# Binder design notes: a Bacteroidota G domain-containing protein

Target, a G domain-containing protein from Bacteroidota: MKKAILITGFNNWGKTRIINHANLFNGRNYKWGQTCRINGINSEFIVENHSNDDYVGKNWIKQLQARIKEVEKNQHNENWNLFTALCPSLENNNNFIHLLNDEMFADYEKHLFLIKYKWENHAELIIKNIQSKLHLIPNASSYVIDQDANIANPDDRTDAKTLAIYNILRTIFP

Starting design, a 73-residue minibinder: MSKREKRILTELDEEDRKSFIEDVKKYTIKDIRELIYAFEHEPENFGFGNEEFNKQRIADAKKILAEKEKEAQ

The two are predicted to dock like this:
């Protein structure tokens, strides 16, 4: 069963910065027809660092399918997993519950990394609201990434979040 | 989205709203003011994924704030 790694958060919660981080993919231009690796993680990845907030609604699904198709054309190896960003929108045409119920995801384990924004009270309420709906997504697991509150430097906060994500990825891909 | 999906999400949002109200009632007046400020001035960074839900939550928090301010007098 394929796995989908979903770096989950609203705009400016740090999704793109985390995906591009030196300890993950260390890059910004994920080439069509190619997979990427994270040092020390036992998987190859098809990476899309844009979310359903960037490619609204079903256009995000189409983007993911297009990347998958191009990799399948260029490689006979099907030992890849999906790694992308997700906006937990509840807008009708961009609802993340609806999008993750698309048939494209039917045979995926979905791993949602919930990026907690630095202001704790309202971020906690938002995270709780997202978690309350996860049972509507087949084969979904969530992980709250909460390293902001105790770290003053913005770059150090991103490093800490990325390390937490990396450690969880090692358990998902042993 | 299907009609069934919309109905289920509406029912879950009603439960989430009750949970939000219960949680915010435990906050201090200062914390509630900060919450309202964040939702009103940084909506692109915060929210429950829907503009209507956000407006509803802001209104709920303002009502709780007014009640707490009255009790503190």
């Amino acid at each position: 069963m394929k796995k989908a790694i979903l770096i989950t958060g609203f705009n400016n919660w740090g999704k793109t910065r985390i995906i591009n981080h030196a300890n993950l993919f260390n890059g910004r231009n994920y080439k069509w027809g190619q997979t990427c690796r994270i040092n020390g993680i036992n998987s190859e990845f098809i990476v899309e660092n844009h979310s359903n907030d960037d490619y609204v609604g079903k256009n995000w699904i189409k983007q993911l399918q297009a990347r998958i198709k191009e990799v399948e054309k260029n490689q006979h190896n099907e030992n890849w997993n999906l790694f992308t960003a997700l906006c937990p929108s509840l807008e009708n045409n961009n609802n993340f519950i609806h999008l993750l119920n698309d048939e494209m995801f039917a045979d995926y384990e979905k791993h949602l990394f919930l990026i907690k924004y630095k202001w704790e009270n309202h971020a906690e309420l938002i995270i709780k609201n997202i978690q309350s709906k996860l049972h509507l997504i087949p084969n979904a697991s969530s992980y709250v990434i909460d390293q902001d509150a105790n770290i003053a430097n913005p770059d150090d906060r991103t490093d800490a979040k990325t390390l937490a994500i990396y450690n969880i990825l090692r358990t998902i891909f042993p | 989205m299907s009609k069934r999906e919309k109905r289920i999400l509406t029912e879950l949002d009603e439960e989430d709203r009750k949970s939000f109200i219960e949680d915010v009632k435990k906050y201090t007046i200062k914390d509630i003011r900060e919450l309202i400020y964040a939702f009103e001035h940084e909506p692109e960074n915060f929210g429950f994924g829907n503009e209507e839900f956000n407006k509803q939550r802001i209104a709920d928090a303002k009502k709780i704030l007014a009640e707490k301010e009255k009790e503190a007098q």

Every structure and every binding effect described here was computed with a model; nothing was measured.

## Round 1: Phe20 to Ile

The parent, here the starting design, had Phe20 on its first helix, with the ring resting against the target's Leu125. This swap put a smaller, branched aliphatic side chain in its place. The interaction made by the Phe20 to Ile variant was predicted to lose strength against the parent, by a plain margin. The model settled on no reliable pose, so the new contacts are unknown. One possible reason is that Ile, smaller and without a ring, covers less of Leu125. Phe20 stayed.

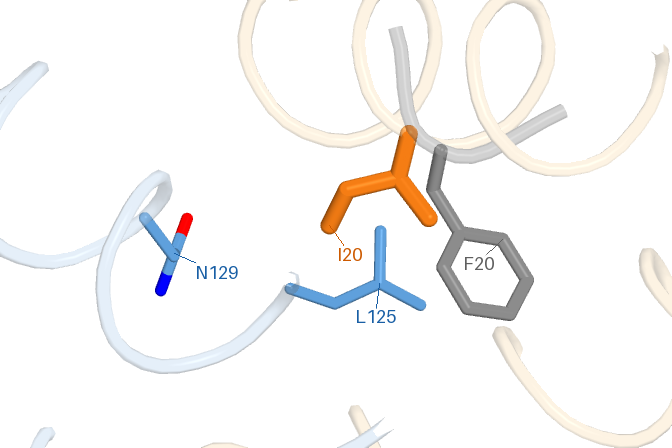
Close-up of Phe20 to Ile, with the old side chain in gray, the new one in orange and the target's Leu125 and Asn129 in blue. Here and below, any dashes link polar atoms that lie close in one sampled model; the text counts only contacts that most of the models share.

## Round 2: Ile8 to Ala

Ile8, also on the first helix, sat against the target's Leu136 in the parent, one hydrophobic side chain against another. The swap to Ala trimmed it to a single methyl group. Predicted binding to the target, given Ile8 to Ala, dropped plainly. No dependable pose came with the variant. The likely reason is size: Ala has little left to offer Leu136. The parent kept Ile8.

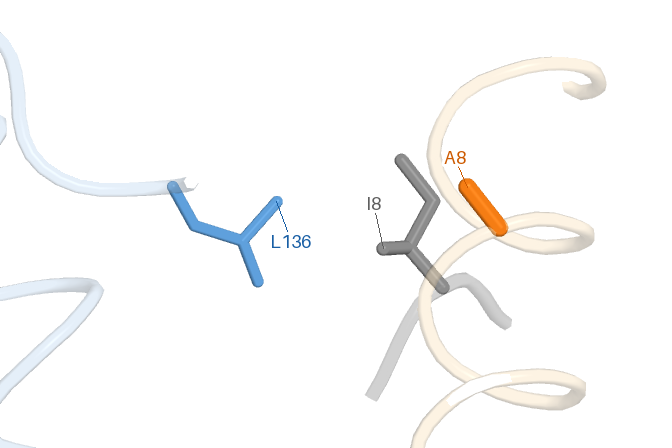
Close-up of Ile8 to Ala, the variant laid onto the earlier design's pose, with the target's Leu136.

## Round 3: Ser19 to Glu

Ser19 lies on the first helix and made only slight contact with the target's Lys128. The swap brought in a longer, negatively charged side chain. The Ser19 to Glu variant showed plainly poorer predicted binding. The model was unsure how this variant would sit, and the contacts do not explain the result: on charge alone, an acid near a lysine might have been expected to help. Ser19 remained in the parent.

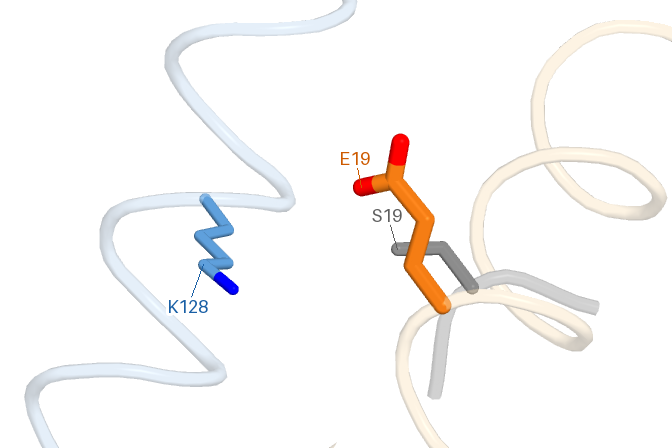
Close-up of Ser19 to Glu, with the target's Lys128.

## Round 4: Glu34 to Ile

Glu34, on the second helix, had no lasting contact with the target. The swap exchanged its charge for a hydrophobic side chain. With Glu34 to Ile logged, predicted affinity for the target worsened plainly. The variant's placement was uncertain, and since the old residue had no steady partner to lose, the contacts leave the drop unexplained. Glu34 was kept.

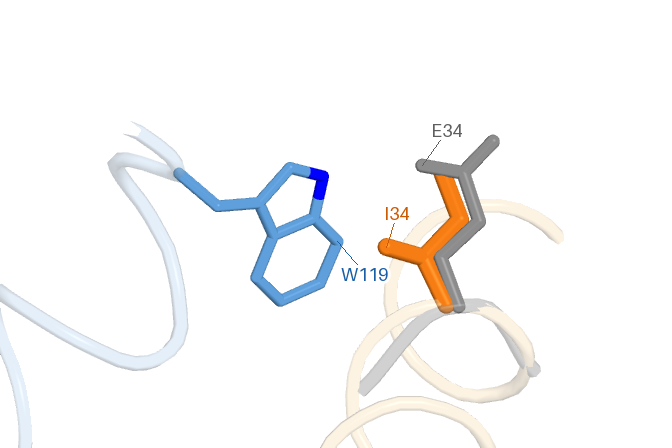
Close-up of Glu34 to Ile, the variant laid onto the earlier design's pose, with the target's Trp119.

## Round 5: Leu35 to Phe

Next along the second helix, Leu35 nestled against the target's His122 and Leu125. The swap kept the site hydrophobic but added an aromatic ring. The Leu35 to Phe mutant was classed, by prediction, as affinity-reducing, again by a plain margin. Its pose could not be trusted, so there are no new contacts to compare. Perhaps the bulkier ring does not fit where Leu did. Leu35 stayed in the parent.

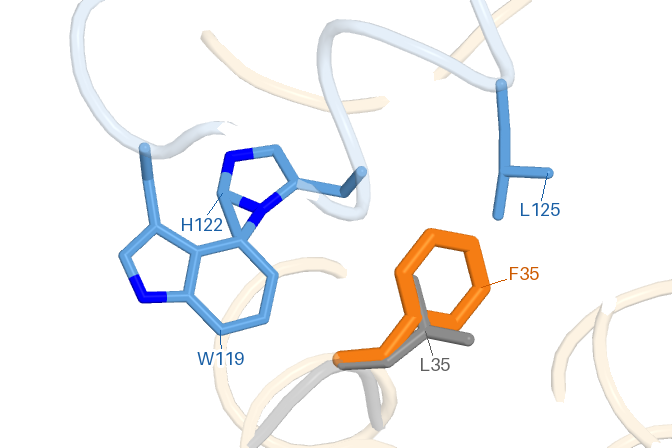
Close-up of Leu35 to Phe, the variant laid onto the earlier design's pose, with the target's Trp119, His122 and Leu125.

## Round 6: Leu12 to Phe

Leu12, on the first helix, leaned on the target's His135 and Leu136. This swap, too, replaced Leu with the larger, aromatic Phe. The interaction made by the Leu12 to Phe variant was predicted to lose a great deal of strength against the parent. The model offered no firm pose for it. Size is a plausible cause, as the ring asks for more room than Leu. Leu12 was retained.

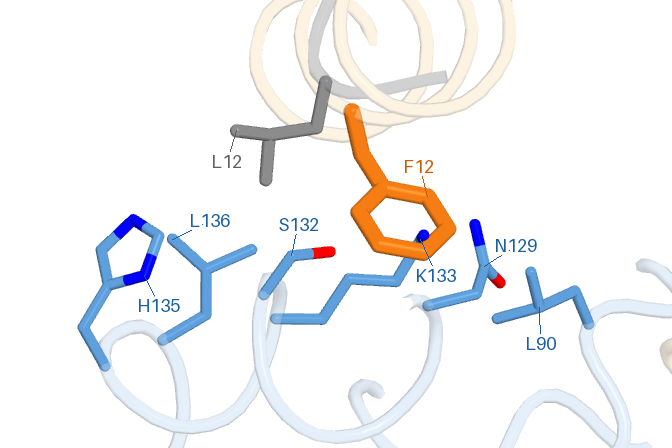
Close-up of Leu12 to Phe, the variant laid onto the earlier design's pose, with the target's Leu90, Asn129, Ser132, Lys133, His135 and Leu136.

## Round 7: Gly49 to Ala

Gly49 sits in the loop before the third helix. It had no side chain to offer, but its backbone hydrogen-bonded to the target's Ser89 and paired with the backbone of Leu90 and Glu91. The swap added one methyl group. Predicted binding to the target, given Gly49 to Ala, dropped sharply. The interface could not be modelled with confidence. Even a methyl may get in the way where two backbones meet so closely. Gly49 was kept.

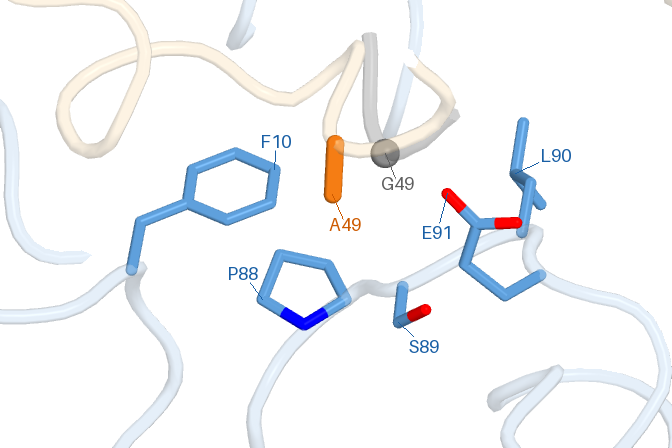
Close-up of Gly49 to Ala, the variant laid onto the earlier design's pose, with the target's Phe10, Pro88, Ser89, Leu90 and Glu91.

## Round 8: Leu9 to Lys

Leu9, on the first helix, lightly touched the target's Asn95, Ile97, Lys133 and Leu136. The swap replaced a hydrophobic side chain with a long, positively charged one. The Leu9 to Lys variant showed far poorer predicted binding. Its position on the target was left unresolved. A likely reason is charge, since a second lysine near the target's Lys133 would be repelled. The parent still carried Leu9.

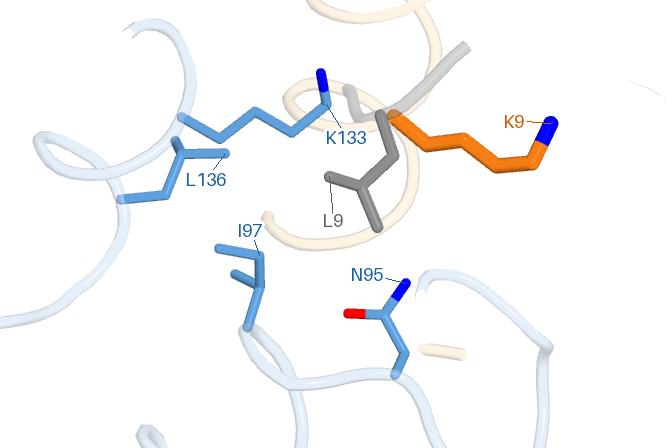
Close-up of Leu9 to Lys, the variant laid onto the earlier design's pose, with the target's Asn95, Ile97, Lys133 and Leu136.

## Round 9: Gly49 to Met

This round returned to Gly49, whose backbone bonded to the target's Ser89, Leu90 and Glu91. Here the swap added a long, flexible hydrophobic side chain. With Gly49 to Met logged, predicted affinity for the target worsened greatly. Once more the pose was unreliable. As with Ala, the added bulk may disturb the close backbone pairing. Gly49 remained.

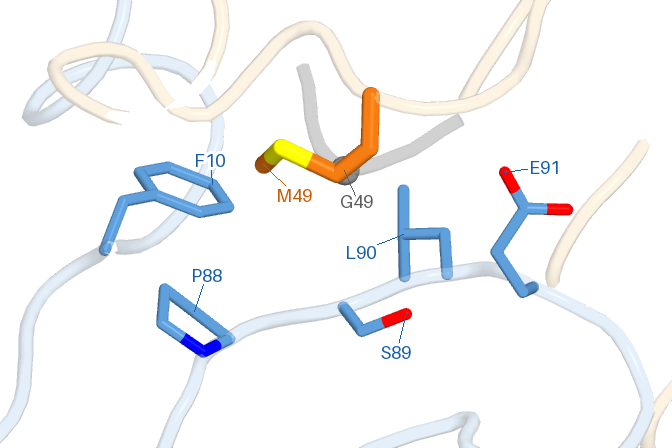
Close-up of Gly49 to Met, the variant laid onto the earlier design's pose, with the target's Phe10, Pro88, Ser89, Leu90 and Glu91.

## Round 10: Glu5 to Leu and Tyr27 to Trp

Two swaps came together. Glu5, on the first helix, hydrogen-bonded to the target's His98 and lay against it. Tyr27, in the loop between the first two helices, rested on the target's Asn121 and Leu125. The Glu5 to Leu, Tyr27 to Trp double mutant was classed, by prediction, as affinity-enhancing, by a plain margin.

Leu5 still lay against His98 but without the hydrogen bond, and Trp27 kept both of Tyr27's partners. Elsewhere, the binder's Phe39 let go of the target's His122. Trp's larger aromatic surface may have helped, but the swaps were not tested apart, so neither can be credited. Both were carried forward into a new parent.

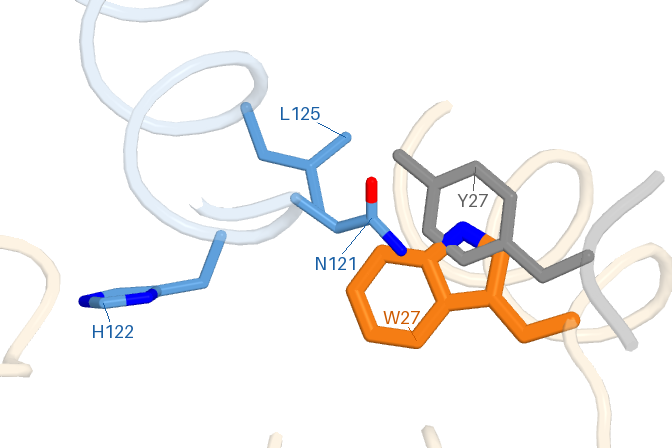
Close-up of Tyr27 to Trp, with the target's Asn121, His122 and Leu125.

## Round 11: Asp31 to Met

Asp31, near the start of the second helix, grazed the target's Asn121. The swap gave up its charge for a longer hydrophobic side chain. The interaction made by the Asp31 to Met variant was predicted to keep roughly the strength of the parent. Met31 did settle more fully against Asn121. Perhaps that gain in contact was offset by the loss of a polar group facing a polar residue. Asp31 stayed.

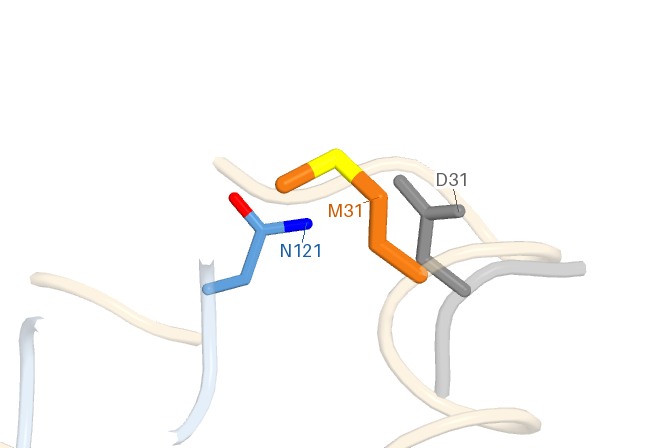
Close-up of Asp31 to Met, with the target's Asn121.

## Round 12: Gly49 to Ser

In the current parent, Gly49 paired backbone to backbone with the target's Leu90 and Glu91. The swap added a small polar side chain. Predicted binding to the target, given Gly49 to Ser, dropped plainly. Ser49 formed a hydrogen bond to Ser89, but the pairing with Leu90 and Glu91 was gone. The new bond probably did not make up for that loss, and Ala and Met had also fared badly here. Gly49 was kept.

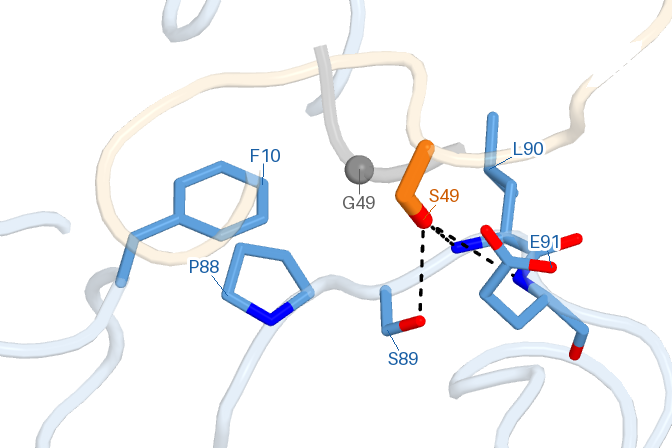
Close-up of Gly49 to Ser, with the target's Phe10, Pro88, Ser89, Leu90 and Glu91.

## Round 13: Leu12 to Gln

Back on the first helix, Leu12 rested on the target's His135 and Leu136. This time the swap brought in a polar, uncharged side chain. The Leu12 to Gln variant showed plainly better predicted binding. Gln12 lightly touched Ser132, Lys133 and His135, while the binder's Trp27 also came to rest on the target's His122. The likely reason is polarity, as Gln suits these polar neighbors better than Leu. Gln12 was carried into the new parent.

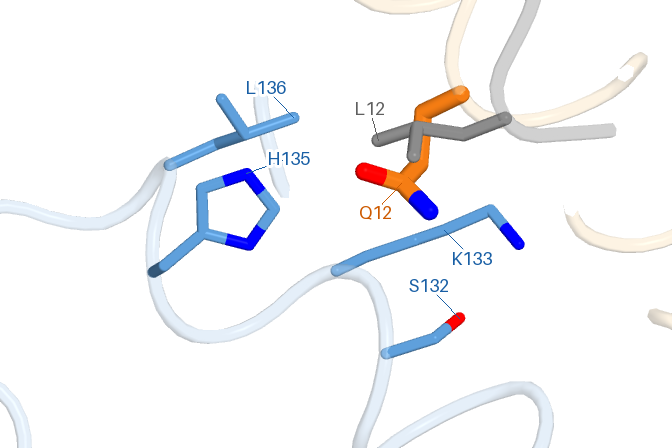
Close-up of Leu12 to Gln, with the target's Ser132, Lys133, His135 and Leu136.

## Round 14: Asp16 to Thr

Asp16, one helical turn past Gln12, hydrogen-bonded to the target's Ser132 and formed a salt bridge with Lys133. The swap removed the negative charge. With Asp16 to Thr logged, predicted affinity for the target worsened greatly. Thr16 only brushed Asn129, Ser132 and Lys133, though the binder's Phe39 gained contact with Ile126. Losing the charge that paired with Lys133 is the likely cause. Asp16 stayed.

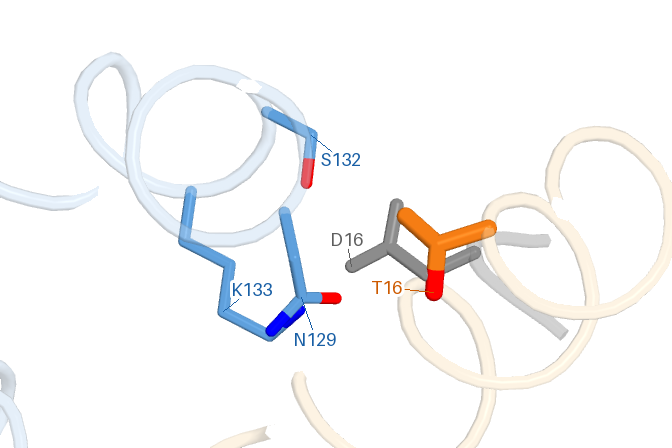
Close-up of Asp16 to Thr, with the target's Asn129, Ser132 and Lys133.

## Round 15: Gly47 to Ala

Gly47, in the same loop as Gly49, skimmed the target's Phe10 and Ile126. The swap added a methyl group. The Gly47 to Ala mutant was classed, by prediction, as strongly affinity-reducing. Ala47 did rest on Phe10, and the binder's Ala38 reached Trp119. Yet Leu9 lost Leu136, Phe46 lost Ile126, and Gly49 lost its backbone bond to Leu90. The added methyl may have shifted the loop at the expense of better contacts. Gly47 was kept.

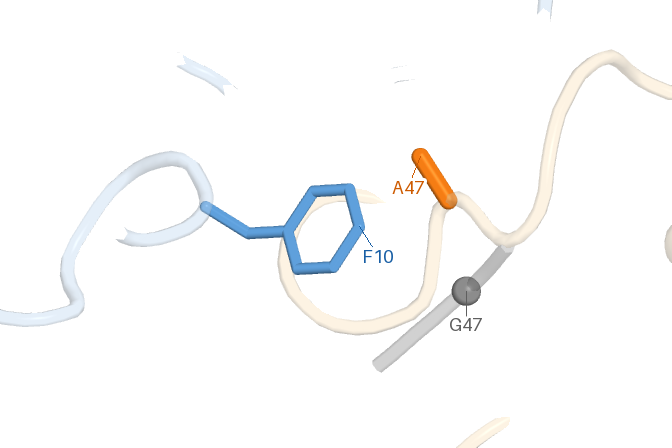
Close-up of Gly47 to Ala, the old binder laid onto the new pose, with the target's Phe10.

## Round 16: Leu9 to Glu

In the current parent, Leu9 rested on the target's Ile97 and Leu136. This swap placed a negative charge where Lys had earlier placed a positive one. The interaction made by the Leu9 to Glu variant was predicted to gain strength over the parent, by a plain margin. Glu9 hydrogen-bonded to His98 and lay against it, and Leu5 moved onto Leu136, though Met1 lost Asn95. The new polar bond to His98 is the likeliest reason. Glu9 was carried forward.

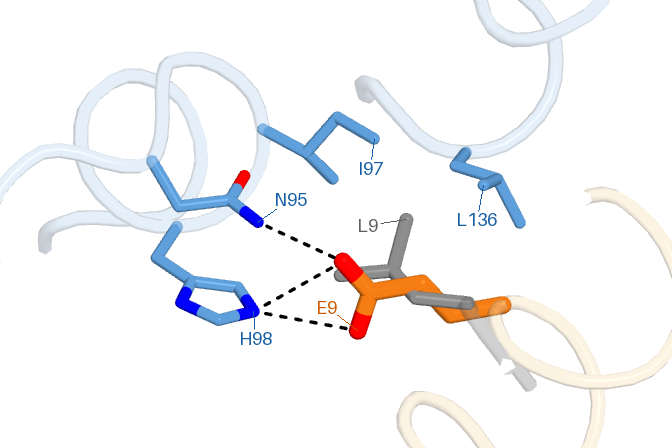
Close-up of Leu9 to Glu, with the target's Asn95, Ile97, His98 and Leu136.

## Round 17: Glu9 to Asp

Glu9 now held the target's His98 through a hydrogen bond and close contact. The swap kept the negative charge on a shorter side chain. Predicted binding to the target, given Glu9 to Asp, dropped sharply. Asp9 lay against Leu136 instead, and the bond to His98 was lost. Gln12 gained Leu136, while Leu5 lost it and Trp27 lost His122. Asp is probably too short to do Glu's work here. Glu9 stayed.

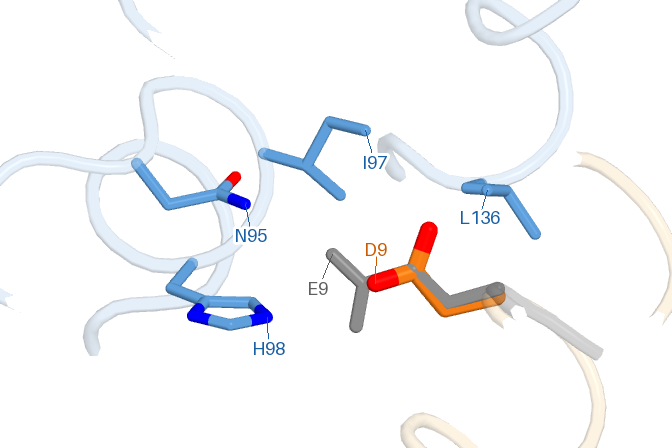
Close-up of Glu9 to Asp, with the target's Asn95, Ile97, His98 and Leu136.

## The final design

The best design overall was the parent from Round 16, carrying Leu5, Glu9, Gln12 and Trp27. It was predicted to bind far better than the starting design, with a confidently modelled interface.

Final design: MSKRLKRIETEQDEEDRKSFIEDVKKWTIKDIRELIYAFEHEPENFGFGNEEFNKQRIADAKKILAEKEKEAQ

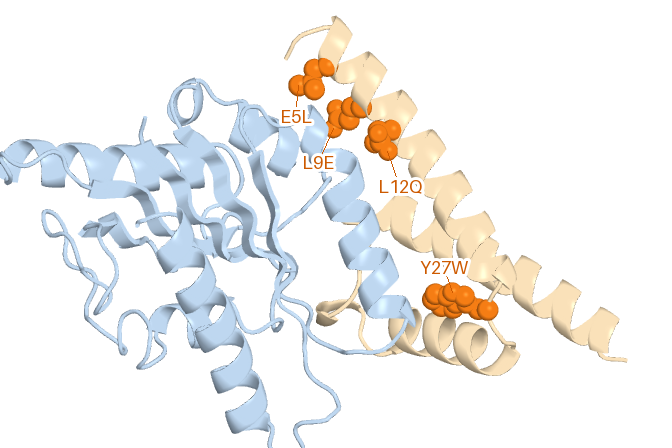
The whole final complex, with the target in pale blue, the binder in pale orange and the side chains that differ from the start as orange spheres.

## What this target wants from a binder

The predictions favor a first helix that mixes polar and hydrophobic side chains. Position 16 needs an acid for the target's Lys133 and Ser132; Thr was far worse. Position 9 favors Glu, which reaches His98, over Leu, the shorter Asp or the positively charged Lys. Position 12 favors polar Gln over Leu, with bulky Phe worst. Acids are not welcome everywhere, though: Glu at position 19 was worse despite a nearby lysine.

Hydrophobic contacts matter too. Ile8 against Leu136, Phe20 against Leu125 and Leu35 against His122 each outdid the one replacement tried. Leu5 and Trp27 were favored as a pair, so their separate worth is unknown.

In the loop before the third helix, the predictions favor Gly at positions 47 and 49. Ala was far worse at both, and at 49 Met and Ser also lost ground, so side chains are best avoided where the binder's backbone pairs with Leu90 and Glu91.